# Antibody Fv variants against a putative GTP cyclohydrolase 1 type 2

Target, a putative GTP cyclohydrolase 1 type 2 from Eubacteriales: MDLSNITQVKLEIYTPAEYIVVLRDSLTALGACKIGSYDHVISWQETKGCWRPLEDSNPFQGEKGSICTGEEVKLEVRCPVGLVSEAQKVIREIHPYEEPVINIIPLINDWFE

Starting Fv: VH: QVQLQESGPGLVKPSETLSLTCTVSGFSMKKYQLHWVRQAPGKGLEWLGVIYGLKYPQYNTPFTSRLTISVDTSKNQFSLKLSSVTAADTAVYYCARSVFSSFDHWGQGTLVTVSS VL: EIVLTQSPDFQSVTPKEKVTITCRASQSVSSNLHWYQQKPDQSPKLLIKHASTLESGIPSRFSGSGSGTDFTLTINSLEAEDAATYYCQQLYVSPLTFGQGTKLEIK

Here is the predicted structure of the unmutated complex.
């Protein structure tokens, strides 16, 4: 993939719901979450998930060797490509999980301006 | 054993800054959300704010202009500063920790009186 | 902001009675509703977390139920040491809020 043609990404962050507001505010302060003349722009949806902690983990939830289930939100944020490394650092400093799920999805919106 | 202990002056003059410190032991501050909660005499509990990941605070709306929460990891402490106090800020102040939204440990509380 | 409204504000109770305290949220908090006991001159103590999970070390006469907007704390056979003020609390949506409290006194 040629990232030279991508200026924005969508971040998908799976998190307990109580972290939505602090993540919104911290990522906005970094310069993410901005759409035109609006800032603090995020969306989320409730989701259910499962995972199995492996023997070398330090799980925040669940028991090693067993499939665990839980409820979270999928938080969606638009982020300039140049801020992605810093955004991931901010998310990991706030997020309670040892290995938070953060998906980085390139956007091609500006190809159609 | 998990411990939180508040300390600071018990008397503060109006218009000055109330400054409190919570000293913690028995847990890593990085892994927990660190809160300040207060209770005016004869009244209910009022949440003031929290700090996440040692440096990402969130403040209750009435306090956003006056409240600062900070952490000193070298001393195992987190602190509250509340500026421009009035008699309405007279309360018992608690520090507490949370994970998963509930407070499993609280300090014993310290009374702060705002009076001339 | 999610307002938590407890009922009753005050109740005078007799030992061995069953006592029920309610907490109503102004919008859904799912199961993110927690109960605390506060005795005079003491800090609050967690009783029930996530609507119905009893905290370790809390007597089994305490129980919680509900989800969404309507929640109940039950003391199945009241003991004299249960005279206290009880608070519900949420942090499903910031800001964190408490109910106004329910004071139980012994007759």
């Amino acid at each position: 993939m040629d990232l030279s043609n991508i200026t924005q990404v969508k971040l998908e962050i799976y998190t307990p719901a109580e972290y939505i507001v602090v993540l919104r505010d911290s990522l906005t302060a970094l310069g993410a979450c901005k759409i035109g003349s609006y800032d603090h722009v995020i969306s989320w949806q409730e989701t259910k998930g499962c995972w199995r902690p492996l023997e070398d983990s330090n799980p925040f939830q669940g028991e090693k060797g067993s499939i665990c289930t839980g409820e979270e939100v999928k938080l969606e944020v638009r982020c300039p490509v140049g801020l992605v490394s810093e955004a991931q650092k901010v998310i990991r400093e706030i997020h309670p999980y040892e290995e938070p799920v953060i998906n980085i999805i390139p956007l091609i919106n500006d190809w159609f301006e | 054993q998990v411990q939180l202990q508040e300390s600071g002056p018990g008397l503060v003059k109006p218009s000055e800054t109330l400054s409190l410190t919570c000293t913690v032991s028995g847990f890593s501050m990085k892994k927990y959300q660190l809160h300040w909660v207060r209770q005016a005499p004869g009244k209910g509990l009022e949440w003031l704010g929290v700090i996440y990941g040692l440096k990402y605070p969130q403040y209750n709306t009435p306090f956003t202009s006056r409240l600062t929460i900070s952490v000193d990891t070298s001393k195992n402490q987190f602190s509250l500063k509340l500026s421009s106090v009035t008699a309405a800020d007279t309360a018992v102040y608690y520090c507490a920790r949370s994970v998963f939204s509930s407070f499993d440990h609280w300090g014993q509380g310290t009374l702060v009186t705002v009076s001339s | 902001e999610i307002v938590l409204t407890q009922s009753p504000d005050f109740q005078s109770v007799t030992p061995k009675e069953k006592v029920t305290i309610t907490c109503r949220a102004s919008q859904s908090v799912s199961s993110n509703l927690h109960w605390y006991q506060q005795k005079p001159d003491q800090s609050p103590k967690l009783l029930i977390k996530h609507a119905s999970t009893l905290e370790s070390g809390i007597p089994s006469r305490f129980s919680g139920s509900g989800s969404g907007t309507d929640f109940t704390l039950t003391i199945n056979s009241l003991e004299a040491e249960d005279a206290a003020t009880y608070y519900c609390q949420q942090l499903y949506v910031s800001p964190l809020t408490f109910g106004q409290g329910t004071k139980l006194e012994i007759k």

The site centred on the target's helical residues Ala17 to Val22, with Asp25, Ser26, Val90, Glu93 and Ile94 extending the helical surface. Target strands supplied Trp44, Glu46 and Glu71, and loops added Pro16, Phe60, Gln61 and Tyr97. Numbering here is sequential along each chain and follows no antibody scheme.

Nothing was measured: all structures and effects on binding came from computational predictions of the complex. Each variant was built on the current lead and compared with it, beginning with the starting Fv.

## The helical face and CDR-H2

The first variant combined heavy-chain Gln58 to Ile with Ser101 to Tyr. Gln58 had rested against target Val21 and Val22 and hydrogen-bonded to Asp25, while Ser101 had held target Glu18 through a backbone hydrogen bond. The pair was predicted to be strongly deleterious. No reliable binding geometry emerged, so a lost polar bond and crowding by tyrosine both remained possible causes.

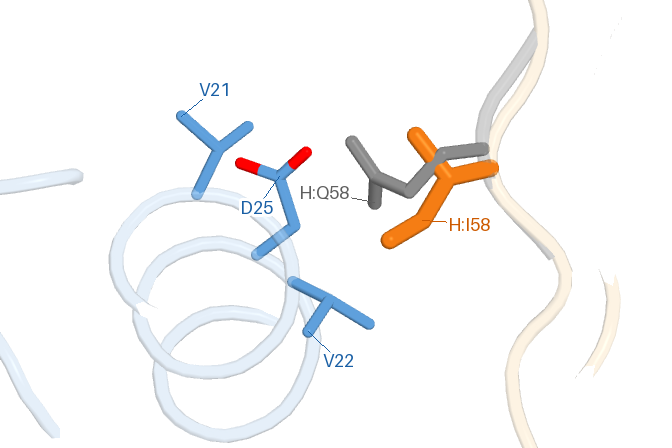
Heavy-chain Gln58 to Ile, overlaid on the earlier pose, with the old side chain gray, the new one orange, and target Val21, Val22 and Asp25 blue. These views use one predicted model apiece and draw its polar contacts as dashes; the description keeps to bonds found in a majority of the models.

Heavy-chain Tyr52 to Ile came with Tyr56 to Met. Tyr52 had bonded to the target's Glu18 backbone and covered Tyr19 and Val22; Tyr56 had lain across target Ser26, Val90, Glu93 and Ile94, hydrogen-bonding to Glu93. This variant underperformed badly in silico and could not be placed with confidence. Neither replacement offered a ring or a hydroxyl, which probably mattered, although their separate costs were unknown.

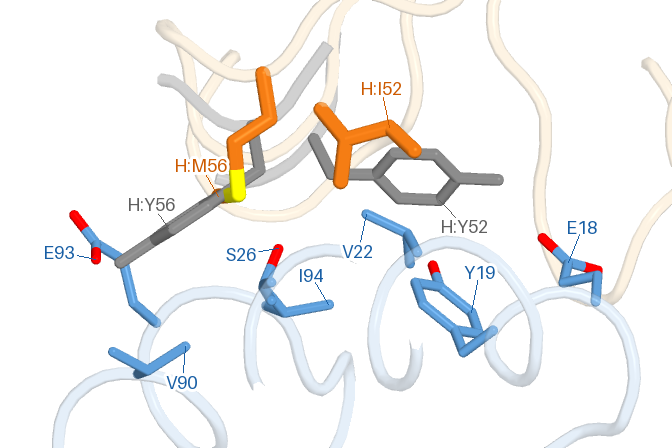
Heavy-chain Tyr52 to Ile and Tyr56 to Met, with target Tyr19, Val22, Glu93 and neighbours.

## CDR-L1 and CDR-H3 around target Glu18 and Phe60

Light-chain Asn32 to Asp changed a residue that had only grazed target Glu18. The result was expected to be a weaker binder. Aspartate kept the shape of asparagine but put a negative charge close to the glutamate, making repulsion the likely explanation.

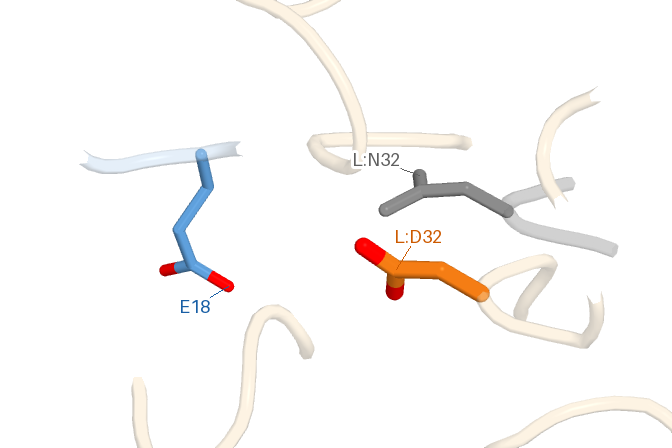
Light-chain Asn32 to Asp beside target Glu18.

In CDR-H3, heavy-chain Phe100 to Met was paired with Ser101 to Val. The phenylalanine had contacted target Phe60 and Gln61, and the serine had engaged Glu18. A much weaker binder was predicted, with no dependable model of the complex. Either the missing ring or the branched valine near Glu18 might have been responsible.

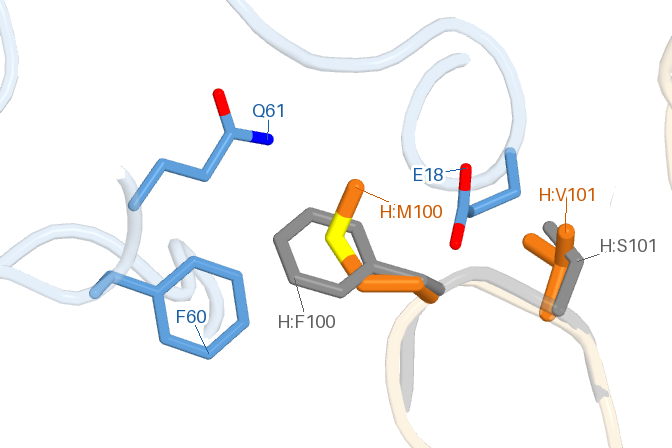
Heavy-chain Phe100 to Met and Ser101 to Val, overlaid on the earlier pose with target Glu18, Phe60 and Gln61.

Heavy-chain Phe100 to Asp, on its own, replaced the same ring next to target Phe60 and Gln61. It was predicted to be severely deleterious, and the Fv's placement became uncertain. A short carboxylate would plausibly have given up nonpolar packing while adding a like charge near target Glu18.

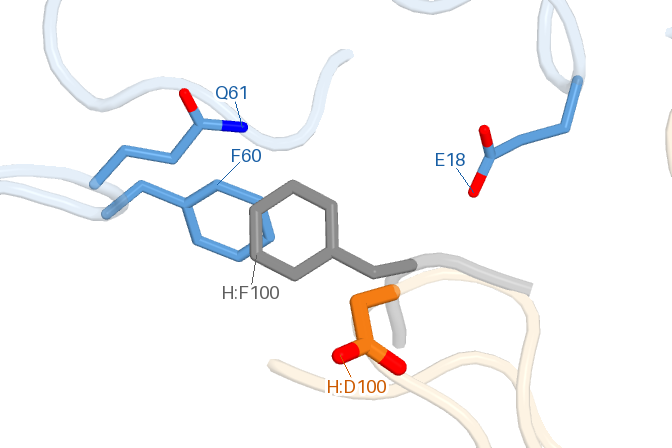
Heavy-chain Phe100 to Asp, overlaid on the earlier pose with target Glu18, Phe60 and Gln61.

## Heavy-chain loops at target Tyr19 and Phe60

Another variant joined heavy-chain Gln33 to Glu with Gln58 to Gly. Gln33 had touched and hydrogen-bonded to target Tyr19, while Gln58 had reached Val21, Val22 and Asp25. In silico it underperformed by a wide margin, yielding no trustworthy complex. Extra charge near target Glu18 and removal of the side chain serving Asp25 were both reasonable suspects.

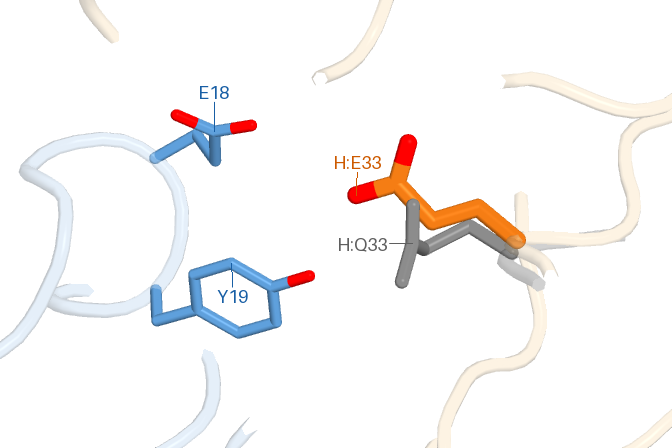
Heavy-chain Gln33 to Glu, overlaid on the earlier pose with target Glu18 and Tyr19.

Heavy-chain Phe100 to Pro again altered the partner of target Phe60 and Gln61. This was expected to be a far weaker binder, and its orientation was unresolved. Proline has little reach, lacks a backbone NH and restricts the chain, so it may have distorted CDR-H3.

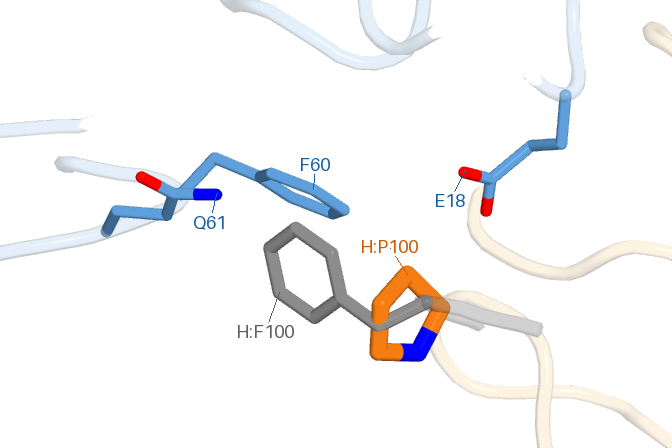
Heavy-chain Phe100 to Pro, overlaid on the earlier pose with target Glu18, Phe60 and Gln61.

Heavy-chain Gln33 to Pro replaced the CDR-H1 residue that had hydrogen-bonded to target Tyr19. It outperformed the starting Fv in silico and became the current lead. Proline made only light contact with target Glu18 and Tyr19, so the contacts did not explain the gain. Perhaps a compact, uncharged, rigid residue suited this spot well enough to outweigh the lost bond.

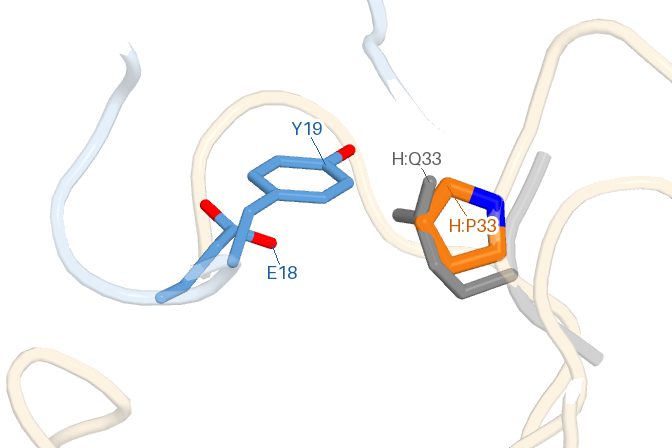
Heavy-chain Gln33 to Pro near target Glu18 and Tyr19.

## The flanks of the site and CDR-L3

Heavy-chain Tyr32 to Thr was tested with light-chain Ser31 to Tyr. The former position had leaned on target Phe60, and the latter had just reached Glu71. The combination was predicted to be neutral and was not kept. Thr32 had no consistent contact and Tyr31 remained marginal. Heavy-chain Lys31, however, gained hydrogen bonds to the backbones of target Arg92 and His95 and contact with Pro96, possibly compensating.

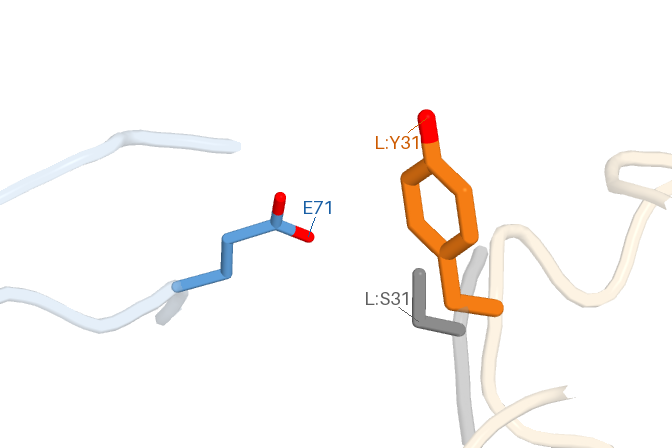
Light-chain Ser31 to Tyr beside target Glu71.

Next came heavy-chain Tyr56 to Lys with light-chain Tyr92 to Ile. Tyr56 had covered the target patch around Val90, Glu93 and Ile94, while Tyr92 had contacted target Ala17 and hydrogen-bonded to Glu46. Predicted binding was far weaker, with no credible docking. Lysine could in principle have paired with Glu93, but losing two residues that combined packing with hydrogen bonding probably cost more.

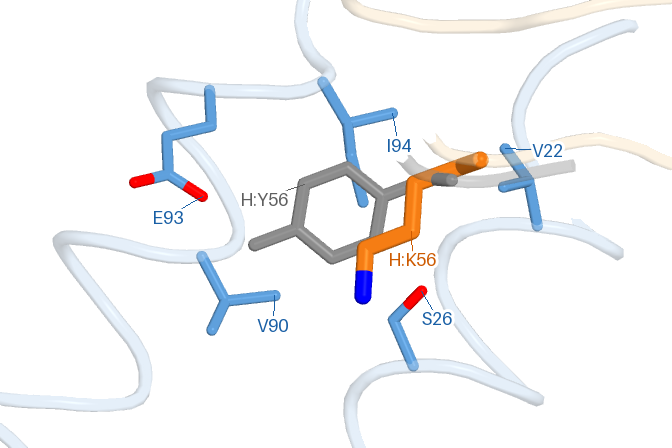
Heavy-chain Tyr56 to Lys among target Val22, Ser26, Val90, Glu93 and Ile94.

Light-chain Leu91 to His exchanged a side chain that had sat against target Glu18. The mutation was predicted to be neutral, and leucine stayed. Histidine only brushed the glutamate, suggesting that close packing from this position was not essential.

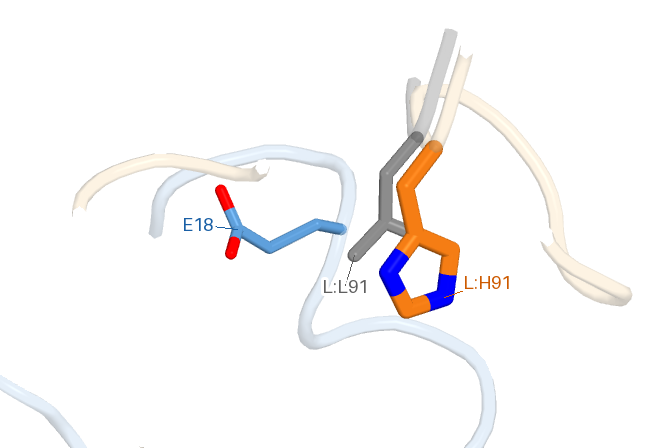
Light-chain Leu91 to His next to target Glu18.

## The pocket around target Glu18

Heavy-chain Ser101 to Gly accompanied light-chain Ser94 to Leu. Ser101 had both packed against and bonded to target Glu18, and Ser94 had touched Val21. This variant was expected to be a stronger binder, and both mutations joined Pro33 in the current lead.

Gly101 kept the backbone bond, and target Glu18 gained hydrogen bonds from heavy-chain Ser98 and the Phe100 backbone. Light-chain Leu94 met target Val21, while light-chain Ser30 bonded to target Glu46. Glycine may have let the glutamate settle into the loop, and leucine may have matched valine better, but neither effect was isolated.

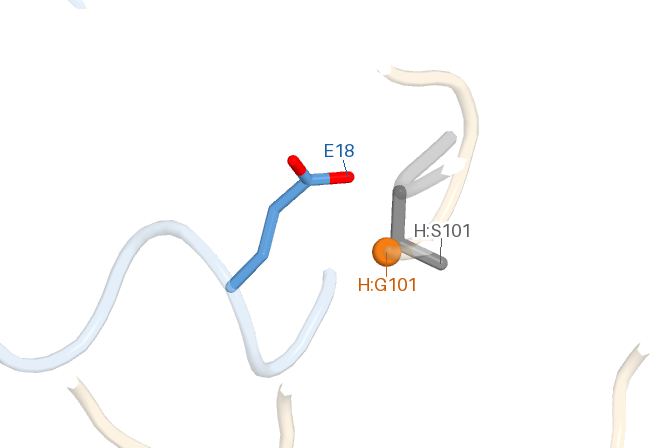
Heavy-chain Ser101 to Gly at target Glu18.

Heavy-chain Pro33 to Glu changed a residue that by then rested on target Tyr19. It underperformed the current lead drastically in silico, leaving no well-defined complex. Repulsion from target Glu18 seemed likely, consistent with the earlier double mutant containing Glu33, though lost rigidity could have contributed.

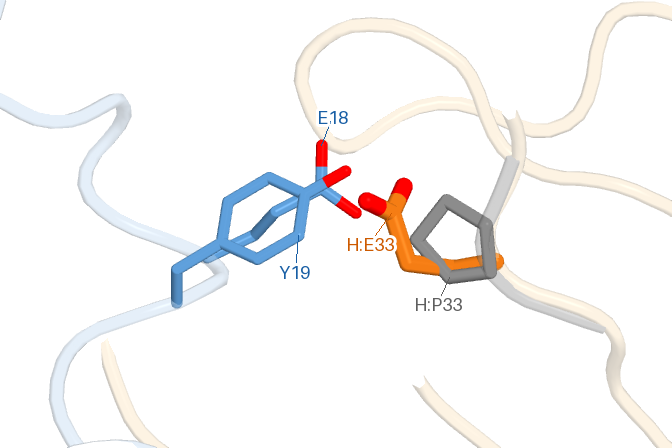
Heavy-chain Pro33 to Glu, overlaid on the earlier pose with target Glu18 and Tyr19.

Heavy-chain Ser98 to Gln lengthened a hydrogen-bond partner of target Glu18. The mutation was predicted to be deleterious. Glutamine still made the bond, but heavy-chain Phe100 lost contact with target Pro16, and light-chain Val93 with target Trp44. Accommodating the longer side chain apparently shifted the surrounding interface.

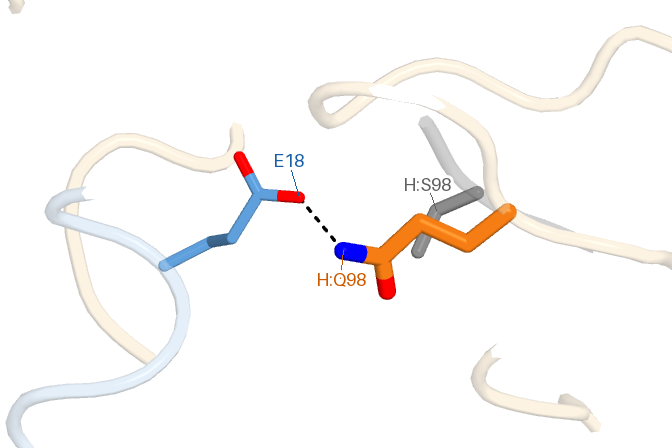
Heavy-chain Ser98 to Gln at target Glu18.

## CDR-L3, CDR-H3 and their neighbours

Light-chain Val93 to Leu enlarged the residue facing target Ile20 and Trp44. It was predicted to be beneficial and was carried into the current lead. Leucine had the same partners, so no new contact accounted for the gain; its longer reach may simply have filled this hydrophobic patch better.

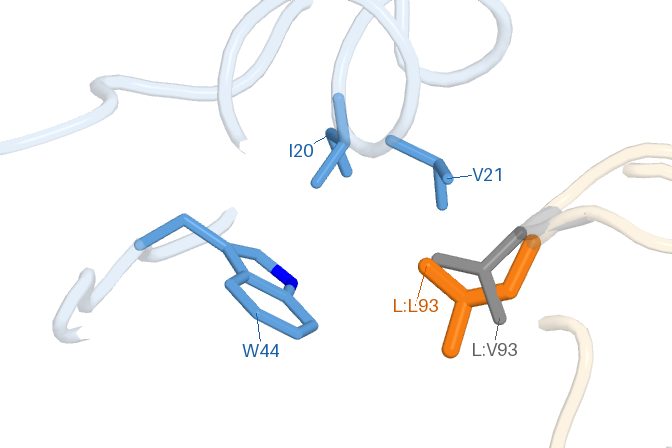
Light-chain Val93 to Leu with target Ile20, Val21 and Trp44.

Heavy-chain Phe100 to Met was then tried alone. The ring at this stage touched target Pro16, Phe60, Gln61 and Tyr97, and the backbone bonded to Glu18. The variant performed about equally in silico, so phenylalanine remained. Methionine retained Pro16, Gln61 and the backbone bond, which seemingly sufficed. That cast suspicion on Val101 in the earlier pairing, although the background had since changed.

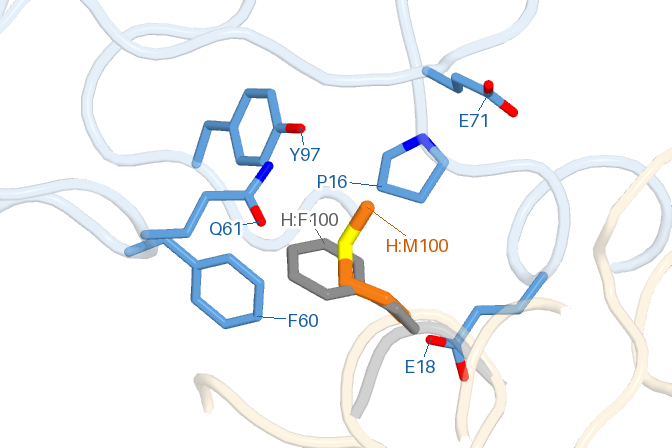
Heavy-chain Phe100 to Met among target Pro16, Glu18, Phe60, Gln61 and Tyr97.

Heavy-chain Pro33 to Gln was combined with light-chain Pro95 to Gln. Pro33 had lain against target Tyr19, whereas Pro95 had no persistent target contact. Together they were predicted to be strongly deleterious.

Gln33 recovered its bond to Tyr19, and heavy-chain Tyr52 reached target Ile94. However, heavy-chain Ser98 lost its bond to target Glu18, light-chain Tyr92 lost its bond to target Trp44, and light-chain Leu93 left target Ile20. The reversion probably explained part of the decline, given the earlier comparison at position 33, and Pro95 may have been shaping CDR-L3.

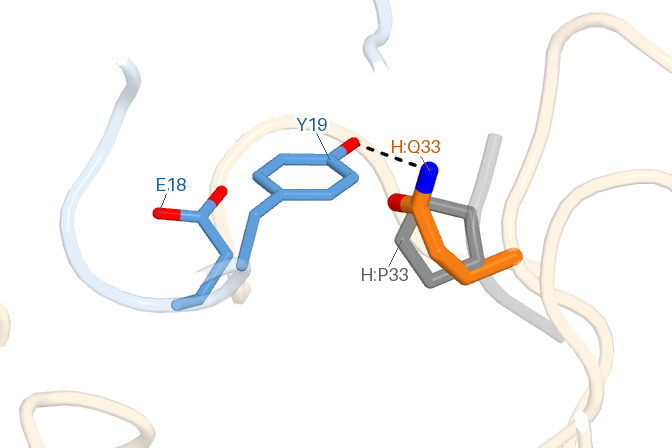
Heavy-chain Pro33 to Gln near target Glu18 and Tyr19.

Heavy-chain Gly101 to Tyr added a ring where only the backbone had engaged target Glu18. The variant was expected to be a much weaker binder. Tyrosine kept that bond, contacted target Pro16, Ala17 and Glu18, and bonded to the Ala17 backbone, while heavy-chain Gln58 regained target Val21. Yet the bonds from heavy-chain Phe100 to Glu18 and from light-chain Tyr92 to target Trp44 disappeared. Bulk here probably disturbed the wider fit, in keeping with the earlier variants carrying Tyr101 or Val101.

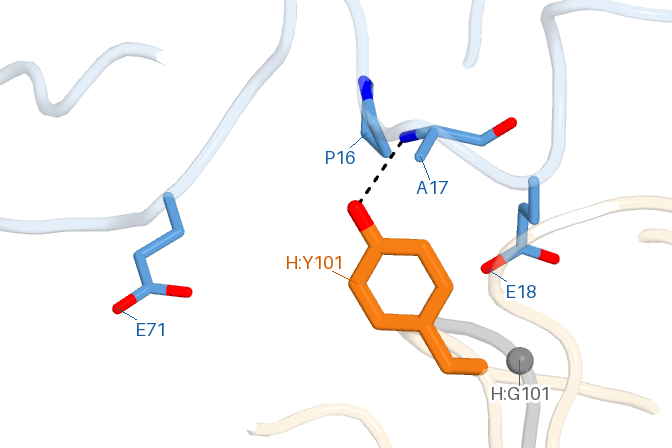
Heavy-chain Gly101 to Tyr with target Pro16, Ala17, Glu18 and Glu71.

## The interface as a whole

The best design carried heavy-chain Pro33 and Gly101 with light-chain Leu93 and Leu94. It far outperformed the starting Fv in silico, and its interface was predicted with confidence.

Its sequence: VH: QVQLQESGPGLVKPSETLSLTCTVSGFSMKKYPLHWVRQAPGKGLEWLGVIYGLKYPQYNTPFTSRLTISVDTSKNQFSLKLSSVTAADTAVYYCARSVFGSFDHWGQGTLVTVSS VL: EIVLTQSPDFQSVTPKEKVTITCRASQSVSSNLHWYQQKPDQSPKLLIKHASTLESGIPSRFSGSGSGTDFTLTINSLEAEDAATYYCQQLYLLPLTFGQGTKLEIK

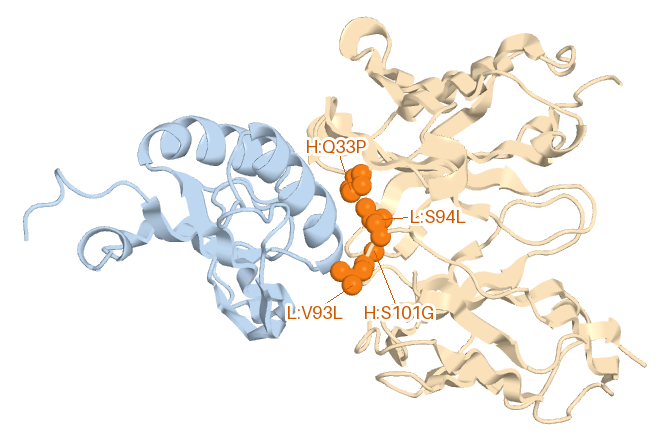
The final complex, with the target pale blue, the Fv pale orange, and side chains differing from the start as orange spheres.

The predictions favored a close-fitting, uncharged pocket for target Glu18, formed by a short hydrogen-bond donor at heavy-chain 98 and the backbone at 100 and 101. Heavy-chain 100 suited a large nonpolar residue, Phe or Met, while 101 suited a very small one. At heavy-chain 33, beside target Tyr19, proline was preferred to glutamine or glutamate.

Around that pocket, the favored design set light-chain Leu93 against target Ile20 and Trp44, and light-chain Leu94 against target Val21. It kept tyrosines at heavy-chain 52 and 56 and light-chain 92 for packing and hydrogen bonding, heavy-chain Gln58 for target Asp25, and light-chain Pro95. Apart from Leu93, these were tested only in double mutants, and the salt bridge from heavy-chain Lys55 to target Glu93 was never probed.

The predictions argued against acidic residues near target Glu18, extra bulk at heavy-chain 98 or 101, and proline at heavy-chain 100. Additional contacts from one side chain were a poor guide to predicted binding when its neighbours lost theirs.